# Fitting a minibinder to a Fic family protein

A tyrosine projects from a helix of the target, a Fic family protein from Enterobacteriaceae, offering a broad ring for packing and a hydroxyl for hydrogen bonding. Several side chains of a 64-residue minibinder gather around it.

Target sequence: LEGKRVREPAKDIQEVRNAIRAYELMPGWHAANISDLLTAHKTLMTGLVDRPGALRGGNVGIYRGTQVIHMAPPAAQVPRLIADLLSWLEHTELHPLIASSVFHYEFEFIHPFADGNGRMGRLWQTLILSPWRQELAWLPVETLI

Starting binder: ESKFKKALKKLVKNAPKQNHSEFKKSLDKFLEKYGYDDDLDLEDIIILYIVLIDIGYSFKIYFT

The predicted pose of the binder on its target:
Amino acid sequence: LEGKRVREPAKDIQEVRNAIRAYELMPGWHAANISDLLTAHKTLMTGLVDRPGALRGGNVGIYRGTQVIHMAPPAAQVPRLIADLLSWLEHTELHPLIASSVFHYEFEFIHPFADGNGRMGRLWQTLILSPWRQELAWLPVETLI
Amino acid sequence: ESKFKKALKKLVKNAPKQNHSEFKKSLDKFLEKYGYDDDLDLEDIIILYIVLIDIGYSFKIYFT
């Protein structure tokens, strides 16, 4: 390797600006609303990816060389799987900590966006927990993990 | 030691040996039996939270 990877300061700043904006808007989002989910991804990822706010159109897998070890659900199934997950979230009577963790587990398995799923998952955990503990709505998602 | 904690330890012990479908079935059964108990200790709920976050975090690492 001839050189070090140089950090991209403009992208780092954009990422921070996007996160701040998302937390400012979060009180107006409903956790079980698909439109709010897409808007949140757009907010977090604007200027960082080609299609902010869009569910993935391609398949995602874990590879060893050319061998696929594990596949996320097919892209064609993502809209239905997310709708089912959000419907479950809307109707669940589980304790918010349990519900948020089950949601996070399922969300990350579905992997609904081409990029930014980790940030989205953390943001949504904060959103799901906020009605139970209002003080959590003031904290960045990364302080919750 | 509560029945919830005993069952949680079993769920966690078996998780590395299970694929997603198998673990989800185990998790659903566990939650059906123990997830709605009015007497759940917050400490035990936090342990379950941590376990599920750790599992979901592994998907994040692999799928990016």

The structures and binding effects described here are all inferred by computation, and none has been measured. Each variant is compared with the reference, the best design up to that point.

## Variant 1

What follows from swapping isoleucine 53 to leucine in the binder's third helix?

Prediction: The variant is predicted to bind more weakly. Ile53 rests against the target's His104 and Ile145, whereas the leucine version cannot be placed reliably. The two side chains are isomers, so the position of the branch may matter here.

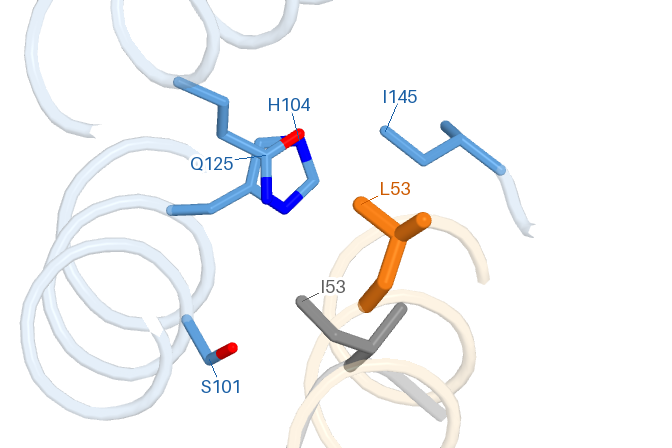
Isoleucine 53 (gray) to leucine (orange), with target Ser101, His104, Gln125 and Ile145 in blue. Dashes in these pictures mark polar contacts in a single prediction; some don't hold up in repeat predictions, and the text doesn't count them.

## Variant 2

How does the binder fare with two third-helix swaps, isoleucine 45 to leucine and tyrosine 49 to histidine?

Prediction: It is predicted to bind much more tightly, and both swaps enter the reference. Leu45 keeps isoleucine's contacts with target His95, Leu97 and Ile98. His49 packs against target Leu97 and Ser101 as tyrosine does, but trades a hydrogen bond to Gln125 for bonds to Ser100 and the Leu97 backbone. The smaller ring plausibly suits these polar groups on the helix, though neither swap is tested alone.

Elsewhere, binder His20 shifts its hydrogen bond from target Tyr105 to Glu106, and binder Lys60 leaves target Gly118 and the like-charged Arg122.

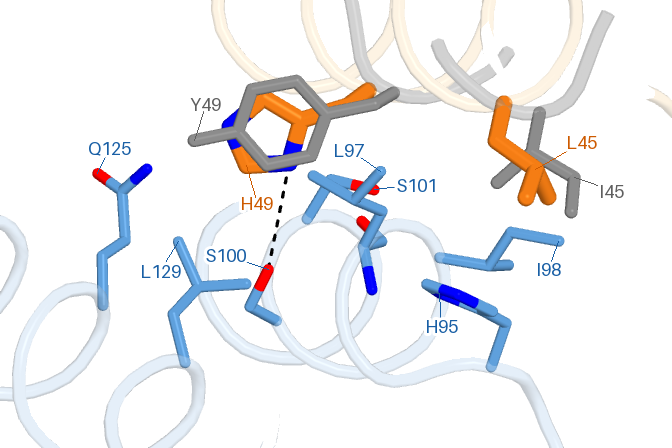
Isoleucine 45 to leucine and tyrosine 49 to histidine, with target His95, Leu97, Ile98, Ser100 and Ser101.

## Variant 3

In the binder's strand, what comes of changing isoleucine 61 to glycine and tyrosine 62 to phenylalanine?

Prediction: Modelled binding is about the same, so the reference stands. Glycine gives up Ile61's contact with target His111, and the ring at 62 moves from target Tyr63 to Ile62. Binder Lys60 again approaches target Arg122. This stretch appears to tolerate some rearrangement.

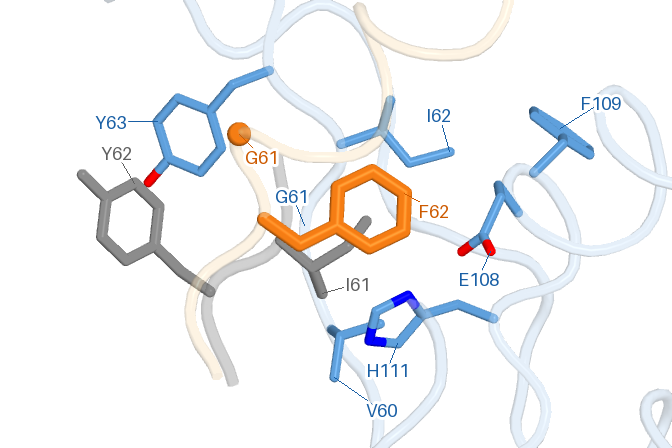
Isoleucine 61 to glycine and tyrosine 62 to phenylalanine, overlaid on the new pose near target Ile62, Tyr63 and His111.

## Variant 4

What if the binder changes phenylalanine 23 to leucine in its second helix and leucine 52 to lysine in its third?

Prediction: This variant is predicted to bind far more weakly. In the reference, Phe23 meets target Tyr105 and Leu52 meets target Ser101; afterwards, no dependable arrangement emerges. Losing ring-to-ring packing, burying a charge, or both could be responsible.

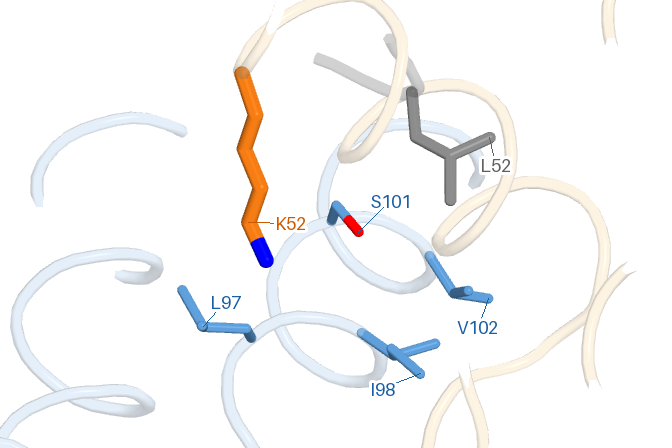
Leucine 52 to lysine, overlaid on the earlier pose beside target Leu97, Ile98, Ser101 and Val102.

## Variant 5

Does swapping lysine 60 to phenylalanine in the binder's strand matter?

Prediction: Little change in binding is expected, and lysine stays. Lys60 only grazes target Ile62, while the new ring lies against target Asn117 and Gly118. Added contact need not bring a net benefit.

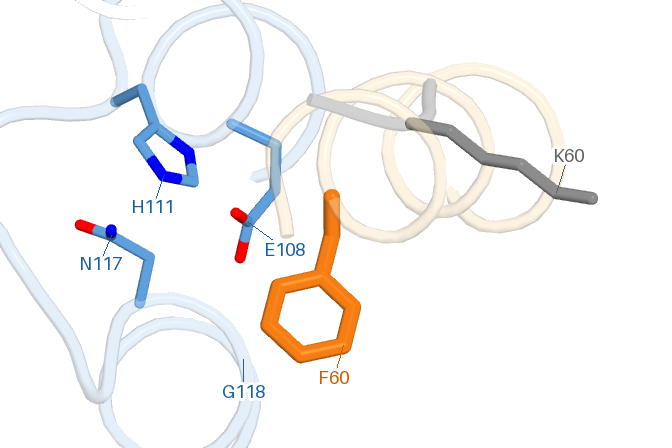
Lysine 60 to phenylalanine, overlaid on the new pose with target Glu108, His111, Asn117 and Gly118.

## Variant 6

What is the effect of isoleucine 55 to valine in the binder's third helix?

Prediction: The binder is predicted to bind much more weakly. Valine is one carbon smaller, yet both side chains touch target Tyr105. The contacts do not explain so large a loss.

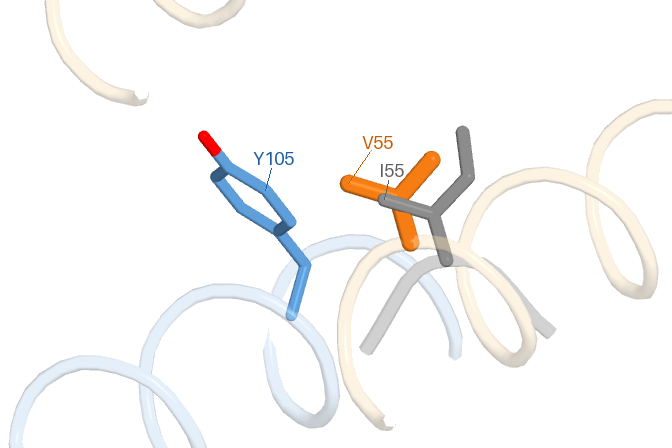
Isoleucine 55 to valine, beside target Tyr105.

## Variant 7

How does lysine 24 to arginine, in the binder's second helix, affect binding?

Prediction: With arginine the design is predicted to bind more tightly, and it becomes the reference. Both residues lie against target Glu106 and form a salt bridge with it. Arginine's flat guanidinium group offers several hydrogen-bond donors and may engage the carboxylate better.

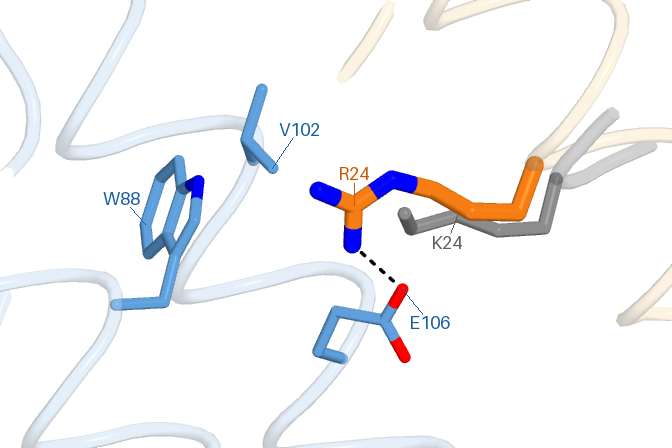
Lysine 24 to arginine, with target Trp88, Val102 and Glu106.

## Variant 8

What happens with leucine 42 to tyrosine in the binder's third helix, plus phenylalanine 63 to glycine in its tail?

Prediction: Weaker binding is predicted. Either residue at 42 reaches target Trp132, but glycine loses Phe63's packing against target Val60, Gly61 and Tyr63. That loss is a plausible cause, although the tyrosine may contribute.

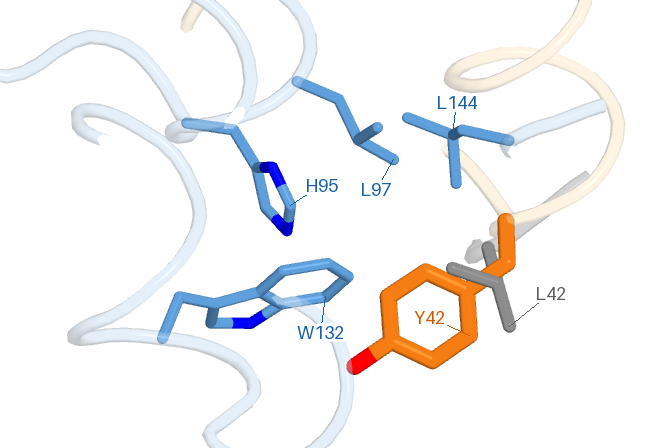
Leucine 42 to tyrosine, with target His95, Leu97, Trp132 and Leu144.

## Variant 9

What does histidine 20 to isoleucine do in the binder's second helix?

Prediction: The result is predicted to bind far more weakly. His20 nestles against target Tyr105 and Phe109 while hydrogen bonding to Glu106. Isoleucine has neither a flat ring nor polar side-chain atoms, which may be why the variant's placement becomes uncertain.

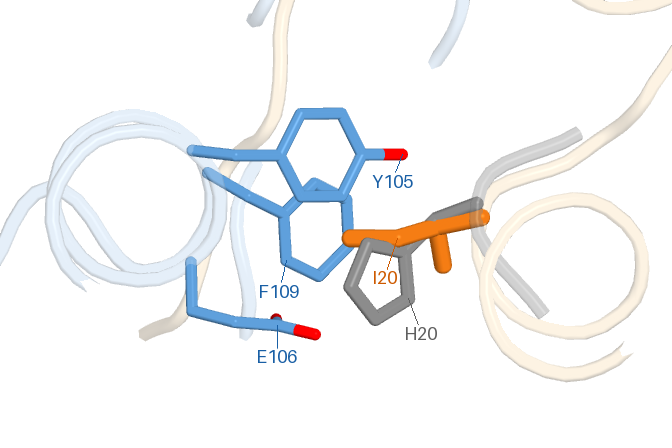
Histidine 20 to isoleucine, overlaid on the earlier pose with target Tyr105, Glu106 and Phe109.

## Variant 10

How does the binder respond to histidine 49 to tyrosine in its third helix, with tyrosine 62 to phenylalanine in its strand?

Prediction: It is predicted to bind more weakly. Tyr49 regains the hydrogen bond to target Gln125 but loses those to Ser100 and the Leu97 backbone, along with the Ser101 contact. Phe62 keeps target Tyr63 and adds Arg64. The losses point toward position 49, though the paired swaps leave that unproven.

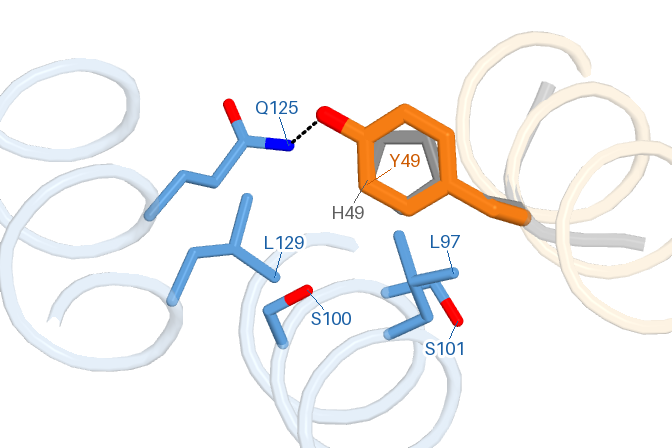
Histidine 49 to tyrosine, with target Leu97, Ser100, Ser101 and Gln125.

## Variant 11

What results from tyrosine 57 to leucine, late in the binder's third helix?

Prediction: Computed binding is essentially unchanged, and the swap is not kept. Both residues rest on target His104, suggesting that this contact does not require an aromatic ring.

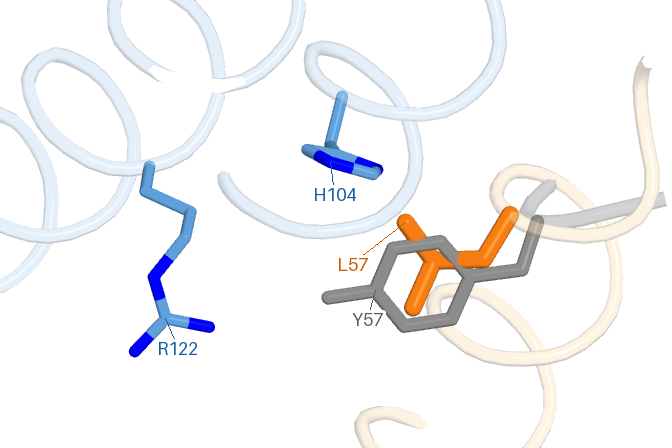
Tyrosine 57 to leucine, with target His104 and Arg122.

## Variant 12

What about histidine 49 to leucine, midway along the same binder helix?

Prediction: This design is predicted to bind much more weakly. Leucine still touches target Ser101, but loses the Leu97 packing and both hydrogen bonds. Binder Ile53 also leaves Ser101, while binder Leu52 and Phe59 gain target Val102 and His70, respectively. A nonpolar side chain at 49 probably leaves the target's polar groups without partners.

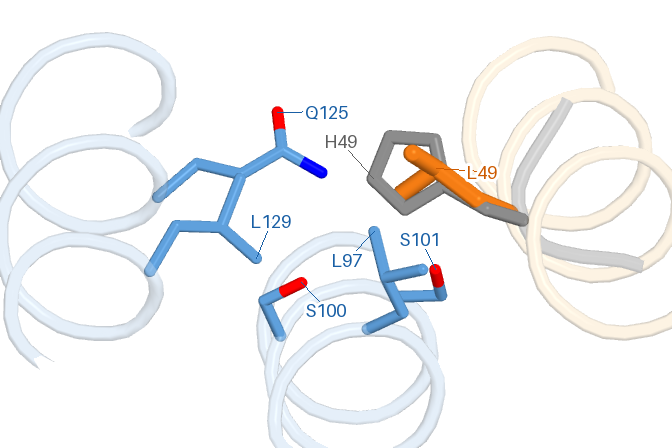
Histidine 49 to leucine, with target Leu97, Ser100, Ser101 and Leu129.

## Variant 13

And if the binder's swap is histidine 49 to asparagine?

Prediction: Binding is predicted to be weaker, though the drop is smaller than with leucine. Asparagine's amide preserves the hydrogen bonds to target Ser100 and the Leu97 backbone, and the packing partners are unchanged. The contacts leave the deficit unexplained; perhaps histidine's ring fills the space better.

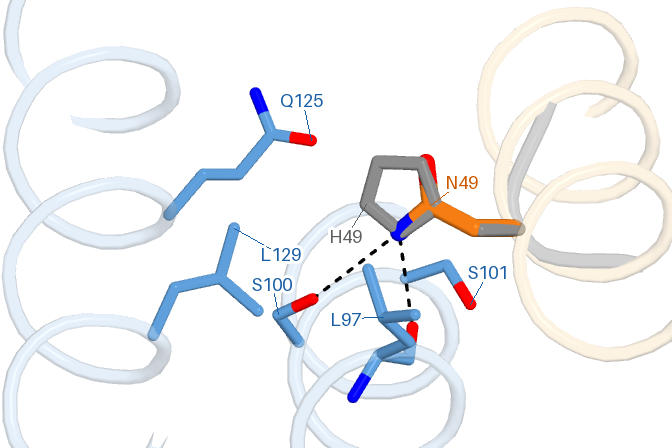
Histidine 49 to asparagine, with target Leu97, Ser100, Ser101 and Gln125.

## Variant 14

How does leucine 48 to tryptophan play out in the binder's third helix?

Prediction: The variant is predicted to bind far more weakly. Both residues contact target Ile98, but binder Leu31 shifts from Ile98 to Val102. Binder Leu52 also gains target Val102, and binder Phe63 gains target Ala114. The bulky indole may be disturbing the fit of the binder's helices.

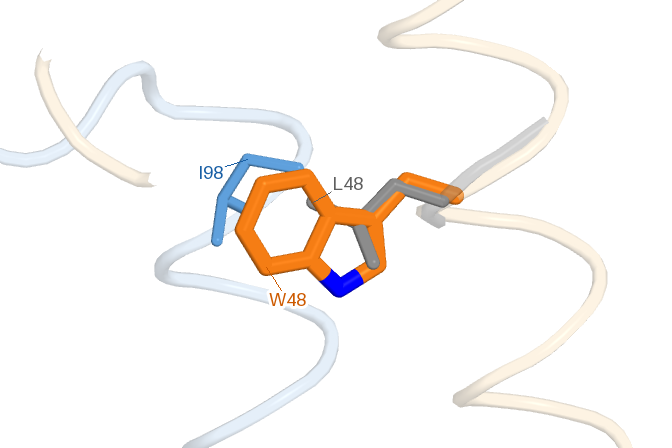
Leucine 48 to tryptophan, beside target Ile98.

## Variant 15

What follows from phenylalanine 23 to asparagine and leucine 45 to isoleucine, in the binder's second and third helices?

Prediction: Much weaker binding is predicted. Phe23 covers target Tyr105 and Leu45 meets target His95, Leu97 and Ile98, but the variant has no trustworthy bound model. Since the starting design docks with Ile45, suspicion falls on the missing aromatic ring, although its effect is not isolated.

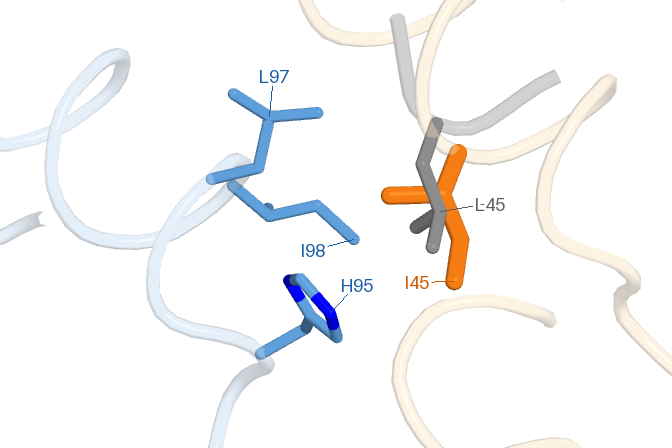
Leucine 45 to isoleucine, with target His95, Leu97 and Ile98.

## Variant 16

What does the single binder swap of leucine 45 to serine do?

Prediction: With serine, the design is predicted to bind much more weakly. The small polar residue loses target His95 and only brushes Leu97 and Ile98. Binder His49 also loses its bond to target Ser100, and binder Phe59 leaves target Glu108. Leucine seems to cover a hydrophobic patch and steady the neighboring contacts.

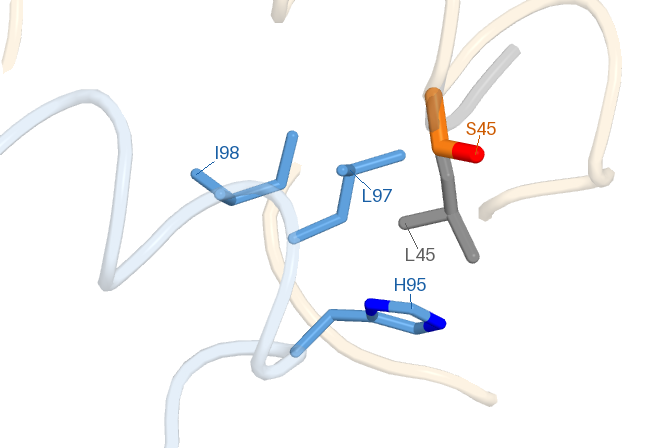
Leucine 45 to serine, with target His95, Leu97 and Ile98.

## Variant 17

What is the effect of leucine 52 to isoleucine in the binder's third helix?

Prediction: The variant is predicted to bind much more tightly and becomes the reference. Leu52 touches target Ser101, while Ile52 also reaches Val102, so branching nearer the backbone may fit this surface better. Binder His20 gains a backbone hydrogen bond to target Tyr105, and binder Phe59 exchanges target Glu108 and Phe109 for Arg64. Binder Ile55 leaves Tyr105. The benefit may therefore reflect a wider resettling of the interface.

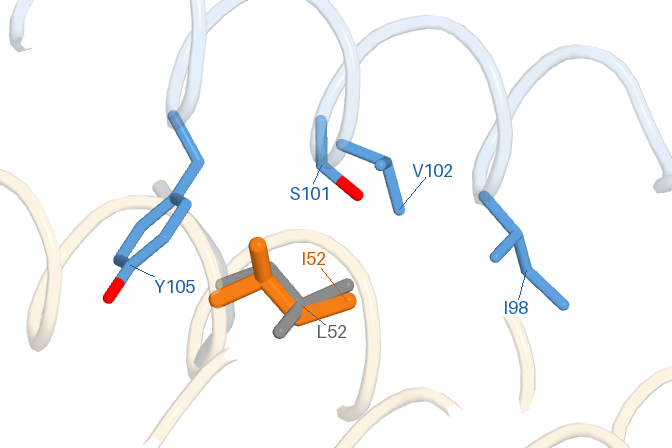
Leucine 52 to isoleucine, with target Ile98, Ser101, Val102 and Tyr105.

## Variant 18

How does the binder fare with glycine 56 to alanine in its third helix and lysine 60 to phenylalanine in its strand?

Prediction: It is predicted to bind more weakly. Ala56 packs against target Tyr105, which glycine scarcely reaches. Phe60 meets target Ile62, Tyr105, Glu108 and Phe109, but gives up the packing and backbone pairing that Lys60 now has with target Tyr63.

Binder His20 loses its backbone bond to Tyr105, and binder Ile61 leaves target Ile62. Binder Phe63 moves from target Val60 to Ile62, and binder His49 gains packing with target Gln125. The lost hydrogen bonds may outweigh the new packing. Phe60 is neutral in variant 5, but that reference differs, so neither swap can be singled out.

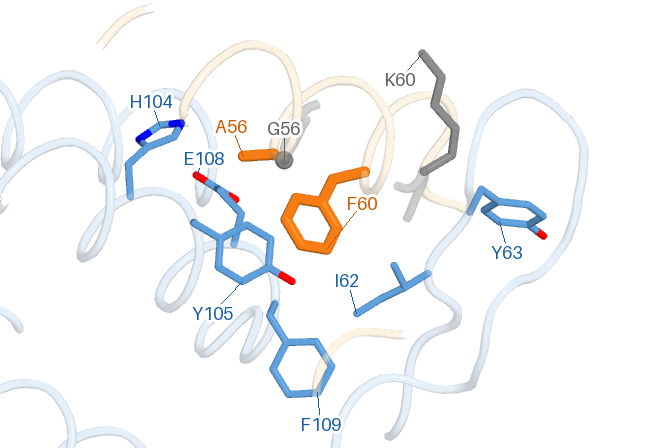
Glycine 56 to alanine and lysine 60 to phenylalanine, with target Ile62, Tyr63, Tyr105, Glu108 and Phe109.

## Variant 19

Does threonine 64 to asparagine, at the binder's C-terminus, alter binding?

Prediction: The two designs are predicted to bind about equally, and threonine stays. Thr64 only skims target Asn59, and asparagine finds no lasting partner, so there is probably little at stake here.

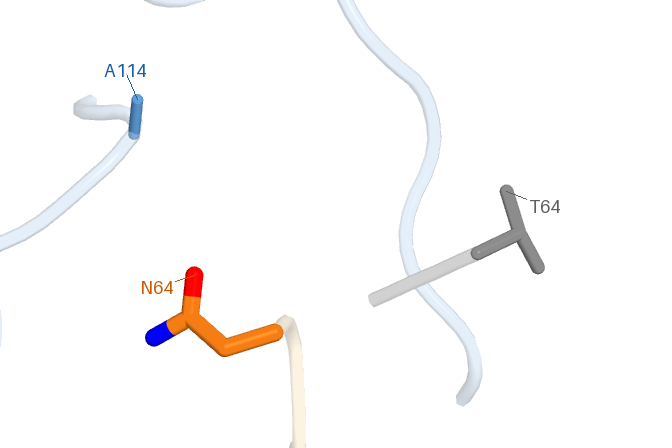
Threonine 64 to asparagine, overlaid on the new pose with target Ala114.

## What the target asks of a binder

The best design is variant 17, predicted to bind much more tightly than the start, with a confidently modelled interface. It carries lysine 24 to arginine, isoleucine 45 to leucine, tyrosine 49 to histidine and leucine 52 to isoleucine.

Final binder: ESKFKKALKKLVKNAPKQNHSEFRKSLDKFLEKYGYDDDLDLEDLIILHIVIIDIGYSFKIYFT

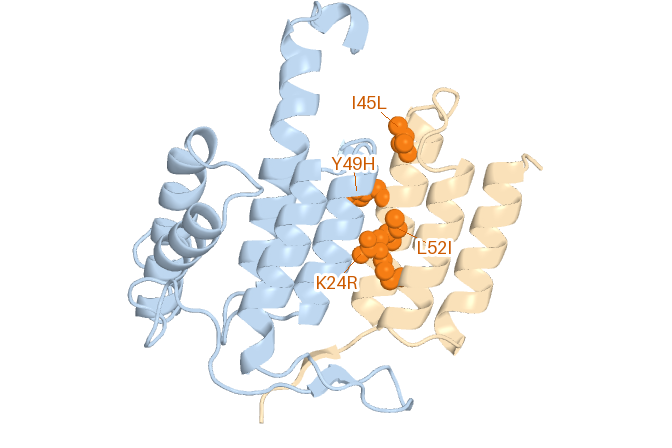
The final complex, with the target pale blue, the binder pale orange and side chains that differ from the start as orange spheres.

Along the binder's third helix, the predictions favor closely fitted aliphatic side chains: Leu45 and Leu48 over target Ile98 and its neighbors, Ile52 at target Ser101 and Val102, and Ile53 at target His104. Among them, His49 supplies a compact polar ring that bonds to target Ser100, Gln125 and the Leu97 backbone. Isoleucine is also favored over valine at binder position 55, for unclear reasons.

In the second helix, they favor the rings of His20 and, less certainly, Phe23 around target Tyr105, with Arg24 paired to target Glu106. The binder's strand pairs with target Gly61 and Tyr63 through backbone bonds that seem worth preserving, while binder positions 57 and 64 tolerate the swaps tried. The predictions argue against aliphatic replacements for either binder histidine, a small polar residue at 45 and a bulky ring at 48.